Side-chain changes in a nanobody designed against an ASCH domain-containing protein

The target, a bacterial ASCH domain-containing protein: MNSRIGVIMGLDINNLPQKALSIRQPWAWLIVNGFKDVENRTWKTKYRGPVLVHASKKIDKHAYEWVEWKFGGSIKIPAPEQLDCGGIVGLTTIVDCIEEFSDSRWHALGACGFILKESKPLPFMPCNGRLGFFSIKYNSK

The starting nanobody binder, numbered sequentially along its chain: QLQLVESGGGLVQAGGSMRLSCAASRNIIKYDLGWHRQAPGKQRELVAKIDDGVTDYADSVKGRFTISRDNTKNTVYLQMNSLKVEDTAVYYCAALLDSIRRVYWGQGTQVTVSS

Folding the sequences together gives this model.
């Protein structure tokens, strides 16, 4: 079968990464839609490359007020009941890991900041998440 | 838990001045501070903030409003000059504890600007 025929939303399903990272909504939505360019962690990583964005089951409702504070309503986040949770919601690429200051408003003070580029939403695929990086087969058996 | 209480609102003529105060229940030095407002039938909007030591203002109030803080009194202020009828709203004090990304709100104080 030609893998190009299996492309969904501009993605080649045969070339999707198997590495995933679990992130609470709406932060996951903000990443995959290209608004949030830093993922904050208490741990550092040497990994550089593509990663699936898994939306965990919990929603961080405080994020809505924080985004309003920082961006003045310029970002229209879907209501919590409209967000996909408990599965893969997109992909991104980790290009750096910064333990110090960055210019991004998304980088939390004191956190290890994973710098993200080329973020893209994917069709929702329900699955369980794990702490840290984990392996998942998107649209595979 | 941080509590915020606004005072100083009321009725004022267009072109007049008014100063709002917001008393915090504990030390505010680690907080970013702001004032928001909600006019009838509109969504709440940011008016002014001190965010990481930098003041910023909505375009509609720049040059007329000044936010300030007094950490020794645990108080944040909004000085409002050259008031317009369009400034009529409930004004809310707000504080952001950015380390946990949580916003705390006061109950609001009404400001009414008459022509």
């Amino acid at each position: 079968m030609n893998s190009r025929i299996g492309v969904i939303m501009g993605l080649d399903i045969n070339n999707l990464p198997q590495k995933a990272l679990s992130i609470r909504q709406p932060w996951a939505w903000l990443i995959v839609n290209g608004f949030k360019d830093v993922e904050n962690r208490t741990w550092k990583t040497k990994y550089r490359g593509p990663v699936l964005v898994h939306a965990s089951k919990k929603i961080d409702k405080h994020a809505y007020e924080w985004v309003e504070w920082k961006f003045g309503g310029s970002i229209k986040i879907p209501a919590p009941e409209q967000l996909d949770c408990g599965g893969i919601v997109g992909l991104t690429t980790i290009v750096d890991c910064i333990e110090e200051f960055s210019d991004s408003r998304w980088h939390a003070l004191g956190a290890c900041g994973f710098i993200l580029k080329e973020s893209k939403p994917l069709p929702f695929m329900p699955c369980n998440g794990r702490l840290g990086f984990f392996s998942i087969k998107y649209n595979s058996k | 838990q941080l509590q915020l209480v606004e005072s100083g609102g009321g009725l004022v003529q267009a072109g007049g001045s008014m100063r709002l105060s917001c008393a915090a229940s504990r030390n505010i030095i680690k907080y970013d501070l702001g004032w928001h407002r909600q006019a009838p039938g509109k969504q709440r909007e940011l008016v002014a903030k001190i965010d990481d030591g930098v003041t910023d203002y909505a375009d509609s109030v720049k040059g007329r409003f000044t936010i300030s803080r007094d950490n020794t009194k645990n108080t944040v202020y909004l000085q409002m000059n050259s008031l317009k009828v369009e400034d009529t709203a409930v004004y809310y004090c707000a504080a952001l504890l950015d380390s946990i990304r949580r916003v705390y709100w006061g109950q609001g104080t009404q400001v009414t600007v008459s022509s």

Every structure and binding outcome here was computed, not measured.

1. When A94->Y, R101->Y and R102->Q were applied to the binder's CDR3 loop, predicted binding weakened greatly. In the parent sequence, A94 had rested on target W69 and R102 on target H62, while R101 lay against target W27 and W66 and hydrogen-bonded to the backbone of target W106. The variant could not be placed reliably on the target, and no single change could be blamed. All three were dropped.

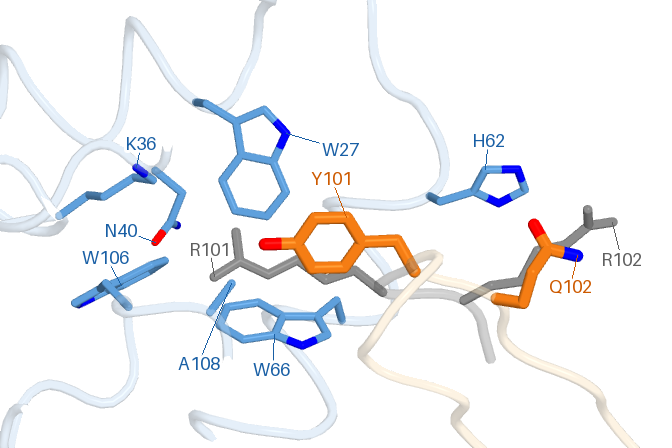
R101->Y and R102->Q laid onto the parent's pose, with old side chains gray, new ones orange and target residues, including W27, H62, W66 and W106, blue. These views use one predicted model apiece and draw its polar contacts as dashes; the text counts only contacts that most of the models share.

2. With V103->P in CDR3, the binder's predicted engagement was severely impaired. Valine had touched E65 and W69 on a target helix, whereas the variant had no dependable pose. Proline restricts the backbone and lacks an amide hydrogen, so it may have distorted the end of the loop. V103 stayed.

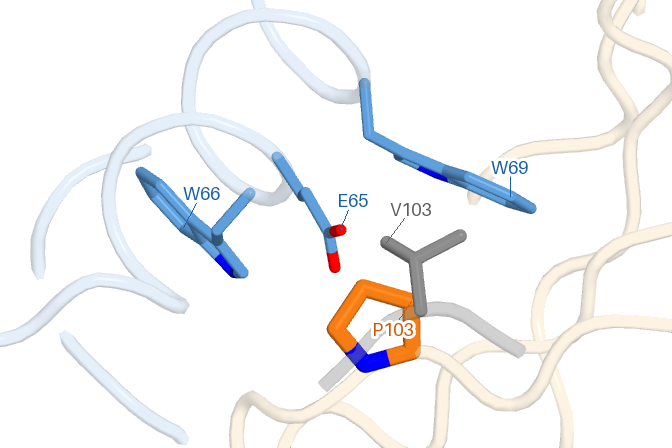
V103->P beside target E65, W66 and W69.

3. For L96->A in CDR3, predicted affinity went up. Leucine had contacted target W66 and W69, while alanine reached only W69. Elsewhere, binder V103 gained contact with target W66, binder R101 met target A108, and binder D98 traded its bonds to target W66 and K70 for a hydrogen bond to the backbone of target L109. Binder D51 stopped packing against target K70. The smaller side chain perhaps let the loop settle more comfortably around the tryptophans. This variant became the parent sequence.

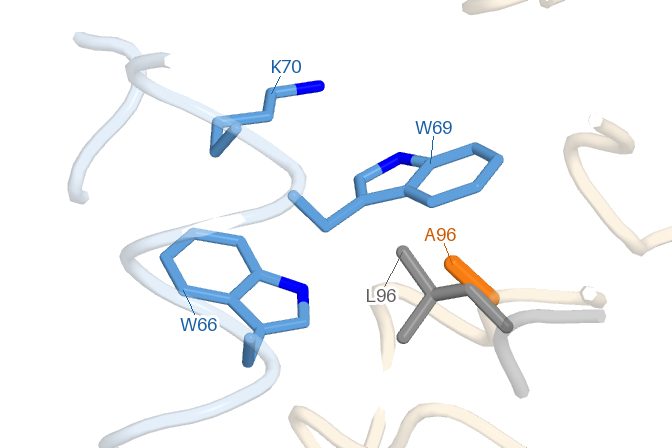
L96->A beside target W66, W69 and K70.

4. Together, I29->S in CDR1 and L97->D and R101->F in CDR3 amounted to a predicted upgrade to binding. Before and after, binder position 29 had no lasting target contact and position 97 only grazed target W66. F101 kept arginine's contacts with target W27, W66 and A108, and packed against target W106 in place of the backbone hydrogen bond. Binder D32 and D98 formed salt bridges with target K70, and D98 switched its hydrogen bond from target L109 back to W66. A phenyl ring plausibly suited the tryptophan-rich pocket, though this round did not isolate its effect. All three changes were carried forward.

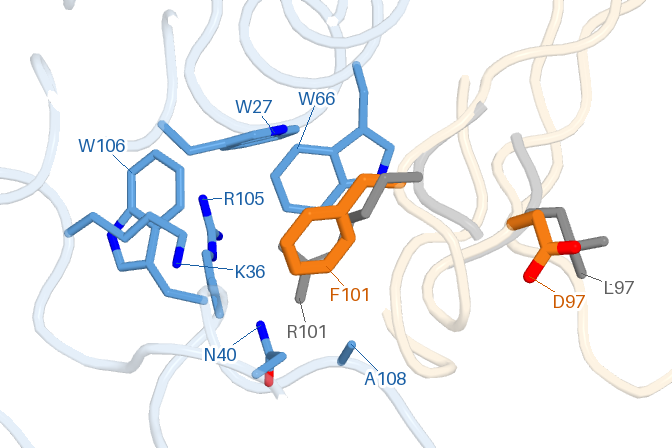
R101->F and L97->D with target residues including W27, W66, W106 and A108.

5. The D32->I variant, altered in CDR1, was expected to bind much more weakly than the parent sequence. Isoleucine still touched target W69 but could not pair with target K70. Binder D51 also lost its salt bridge to that lysine, and binder K49 lost its packing and hydrogen bond with target W69, although binder F101 gained contact with target H107. A branched hydrocarbon apparently unsettled its polar neighbours, and the change was discarded.

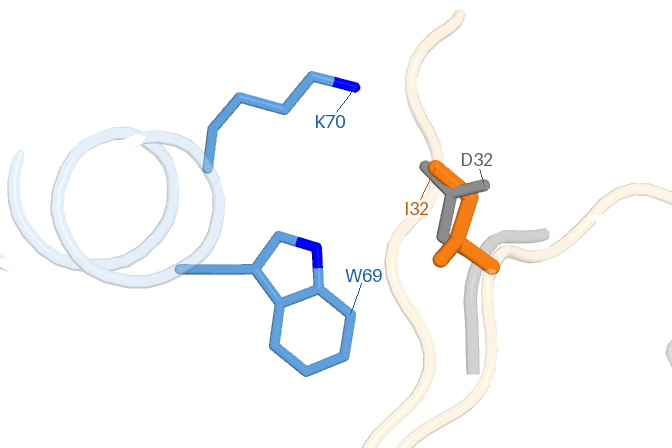
D32->I beside target W69 and K70.

6. When F101->I was applied, modelled binding weakened sharply. Isoleucine retained contact with target W27, W66 and A108 but not W106, and binder K49 now sat near target R105, another positive charge. An aliphatic side chain probably could not replace the ring's broad, flat face among the tryptophans. F101 was kept.

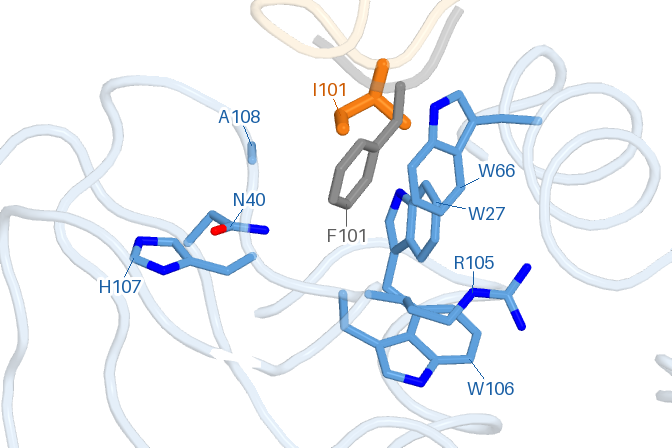
F101->I with target residues including W27, W66, R105 and W106.

7. Once the binder took on D32->M, its engagement was predicted to suffer. Methionine lay against both target W69 and K70, but the salt bridges from binder positions 32 and 51 to that lysine disappeared. As with isoleucine, a nonpolar residue here seemed to disturb the surrounding polar contacts. The parent sequence stood.

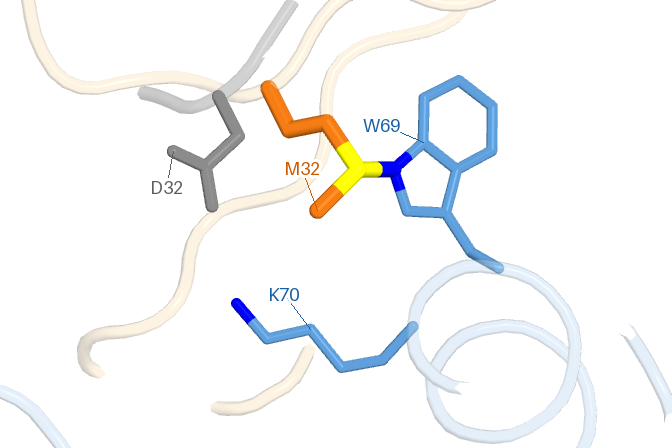
D32->M beside target W69 and K70.

8. For A94->L, A96->I and F101->V together in CDR3, predicted affinity fell steeply. Both alanines had sat against target W69, and the phenylalanine against target W27, W66, W106 and A108. No trustworthy pose emerged for the variant. Crowding at one site and underfilling at the other were both possible, but their effects could not be separated. None of the changes was kept.

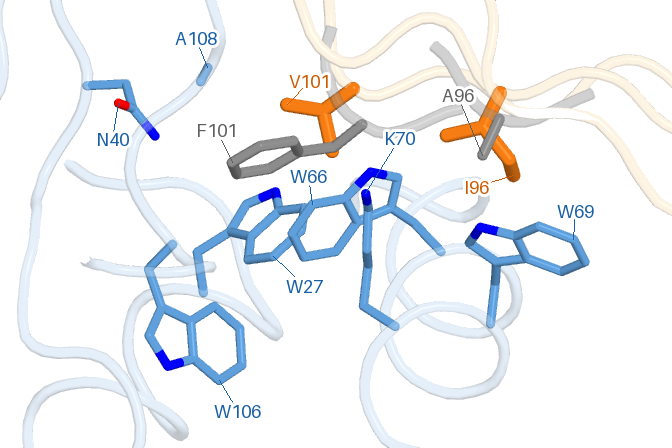
F101->V and A96->I with target residues including W27, W66, W69 and W106.

9. V103->K counted as a large downgrade to predicted binding. Valine had contacted target E65, W66 and W69. Lysine lost W66, and binder A94 lost its contact with target W69. No salt bridge appeared with target E65 despite the opposite charge, so the amine may have been poorly accommodated beside the aromatic rings. Valine remained.

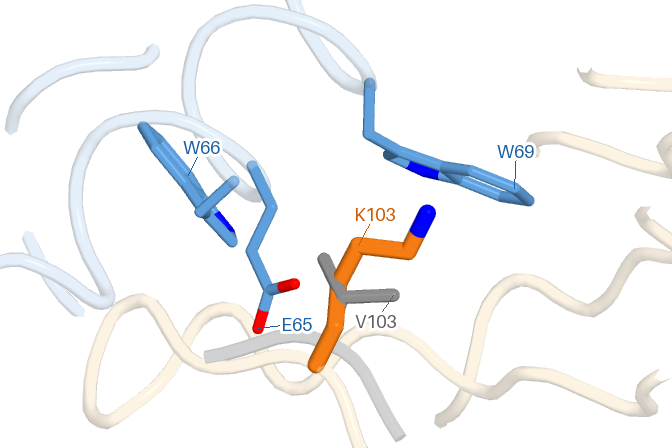
V103->K beside target E65, W66 and W69.

10. The A96->L variant, which restored the starting residue, was expected to bind more weakly than the parent sequence. Leucine reached target W66 and K70 as well as W69, alanine's only partner. Those extra contacts did not explain the decline, but the result agreed with round 3 and suggested that bulk fitted poorly here. A96 stayed.

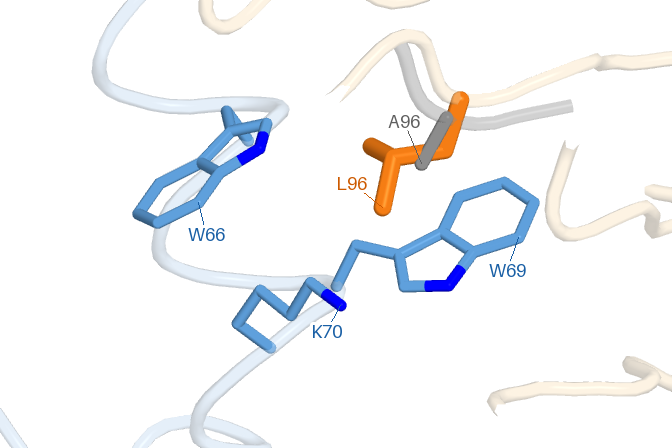
A96->L beside target W66, W69 and K70.

11. When F101->V was applied alone, predicted binding weakened greatly. Valine touched target W27 and W66 but no longer W106 or A108. Binder D98 also lost its packing and its backbone-to-backbone hydrogen bond with target L109. The short side chain seemingly could not span the pocket, loosening CDR3 from the target loop that carried these residues. The change was rejected.

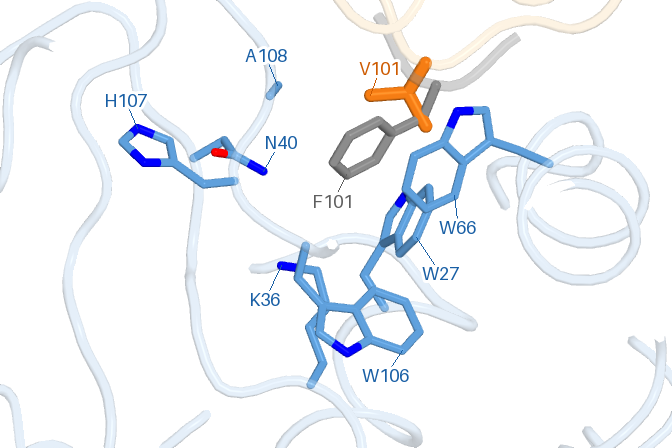
F101->V with target residues including W27, W66, W106 and A108.

12. With A94->M, the binder's predicted engagement was roughly preserved. Methionine contacted target W69 as alanine had, while binder K49 lost its hydrogen bond to that residue's backbone and binder V103 lost its packing against it. A flexible, uncharged chain appeared to be tolerated without net benefit, so the parent sequence kept A94.

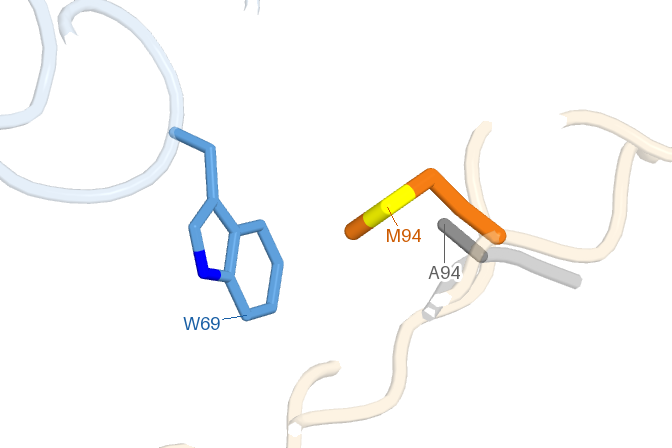
A94->M beside target W69.

13. For A96->M, computed affinity dropped a long way. Like leucine, methionine added target W66 and K70 to the existing contact with W69. The contacts alone gave no reason for so large a loss, though a long side chain may have kept CDR3 from seating well against the target helix. Alanine was retained.

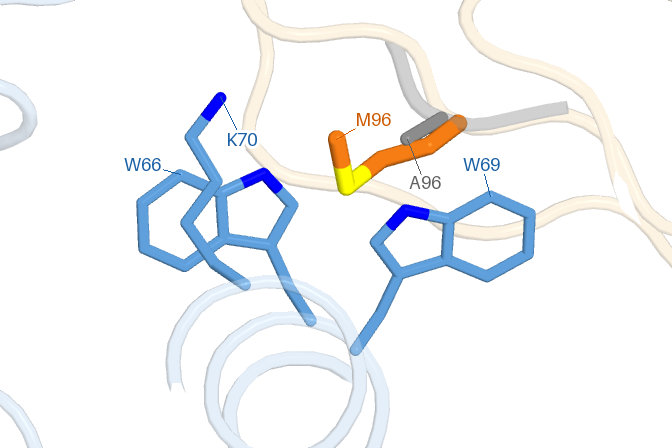
A96->M beside target W66, W69 and K70.

14. A94->K was a major downgrade to modelled binding. Lysine kept the contact with target W69, but binder V103 lost its own. The similarly long methionine had caused that same loss without an overall penalty, so charge beside the tryptophan was a likelier problem than size. The change was dropped.

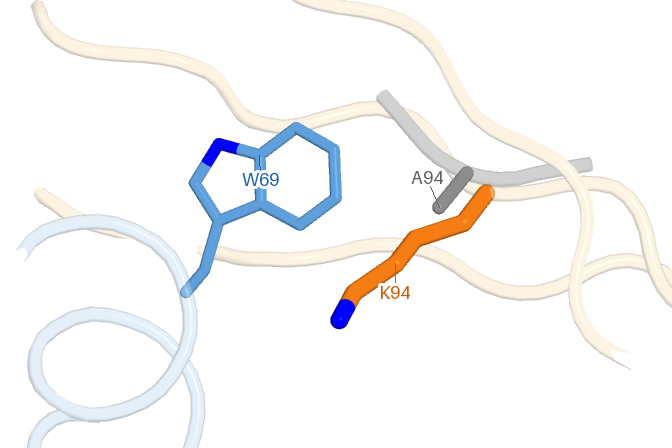
A94->K beside target W69.

15. The G34->M variant, altered in CDR1, was expected to bind far more weakly than the parent sequence. Glycine had only brushed target W69. Methionine pressed against it, but binder H36 and A94 lost their contacts with that tryptophan, and binder K49 lost its hydrogen bond to the same residue's backbone. Glycine's lack of a side chain probably left room for the ring. G34 stayed.

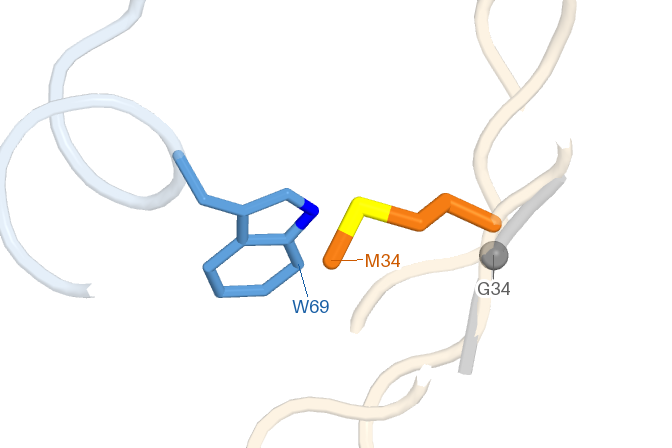
G34->M beside target W69.

16. When V103->W was applied, predicted binding became much weaker. Valine had fitted against target E65, W66 and W69, but the variant yielded no reliable placement from which to read new contacts. An indole may simply have been too large for the space beside the target helix. The parent sequence was unchanged.

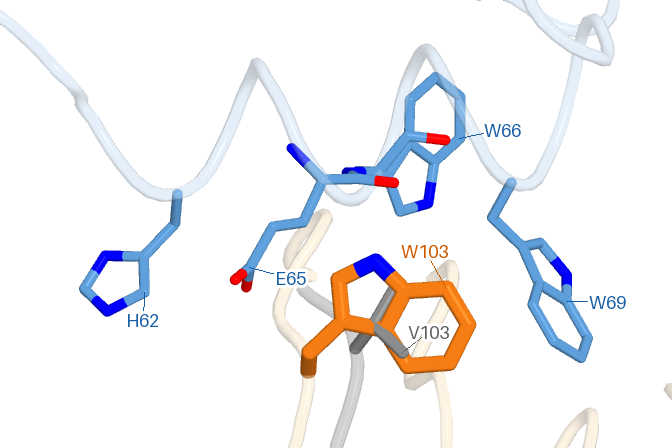
V103->W beside target H62, E65, W66 and W69.

17. After the binder took on D32->N, its predicted engagement was enhanced. Asparagine stayed against target W69 and gave up the salt bridge to target K70, which paired with binder D52 in CDR2 instead. Position 32 therefore seemed to need a small polar side chain more than a charge. Removing one of several acids near the lysine may also have eased repulsion among them. This variant became the parent sequence.

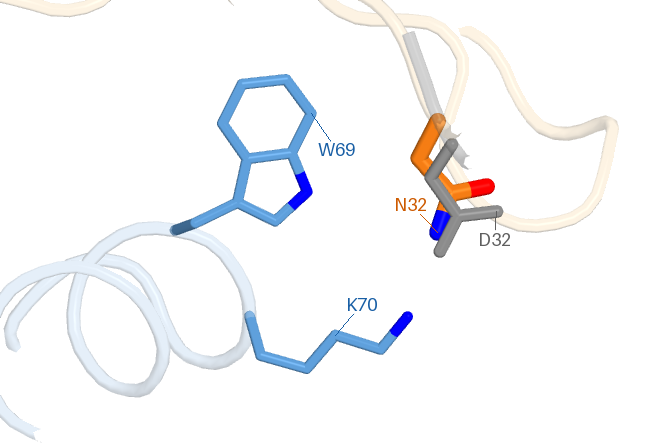
D32->N beside target W69 and K70.

18. For D52->A in CDR2, predicted affinity stayed about level. The salt bridge to target K70 disappeared, and alanine made no lasting target contact. Binder D51 and D98 also paired with that lysine in the parent sequence, which probably made another partner dispensable. D52 was retained.

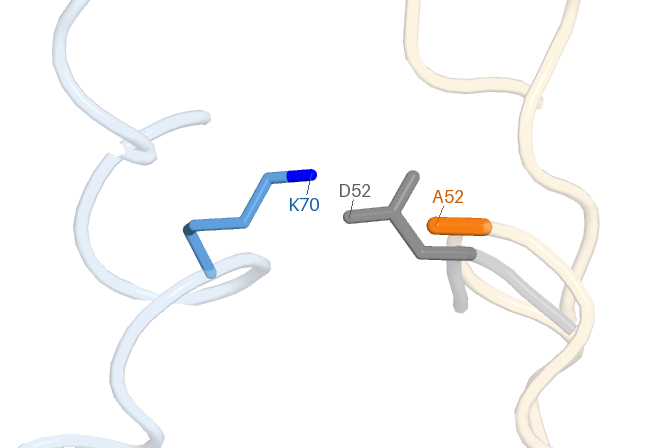
D52->A beside target K70.

The best design overall came from round 17: QLQLVESGGGLVQAGGSMRLSCAASRNISKYNLGWHRQAPGKQRELVAKIDDGVTDYADSVKGRFTISRDNTKNTVYLQMNSLKVEDTAVYYCAAADDSIFRVYWGQGTQVTVSS

It carried I29->S, D32->N, L96->A, L97->D and R101->F. Its interface was modelled with confidence, and its predicted binding was far better than that of the starting nanobody.

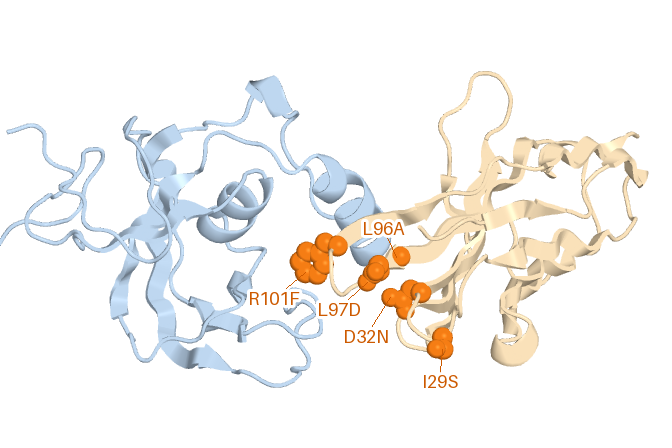
The final complex, with the target pale blue, the binder pale orange and side chains that differ from the start as orange spheres.

The predictions favored a binder that made room for target W69. Binder N32, H36, K49, A94, A96 and V103 surrounded it, with K49 and D51 supplying hydrogen bonds. Glycine at binder position 34 and alanine at 96 did better than the larger residues tried, even when those touched more of the target. Position 94 accepted alanine or methionine but not lysine, and position 32 preferred neutral, polar asparagine to aspartate, and either to a hydrophobic residue.

The pocket formed by target W27, W66, W106 and A108 favored an aromatic ring at binder position 101, where phenylalanine far outperformed isoleucine and valine. At binder position 103, compact, nonpolar valine suited the target helix much better than proline, lysine or tryptophan.

Polar contacts completed the modelled interface. Binder D51 and D98 paired with target K70, D98 also hydrogen-bonded to target W66 and L109, and binder W105 hydrogen-bonded to target E65, although none of these three binder positions was varied. The extra salt bridge from binder D52 appeared optional. Overall, the predictions favored keeping acidic partners near target K70 and filling the aromatic pocket, while avoiding bulk at binder positions 34 and 96 and positive charge at 94 and 103.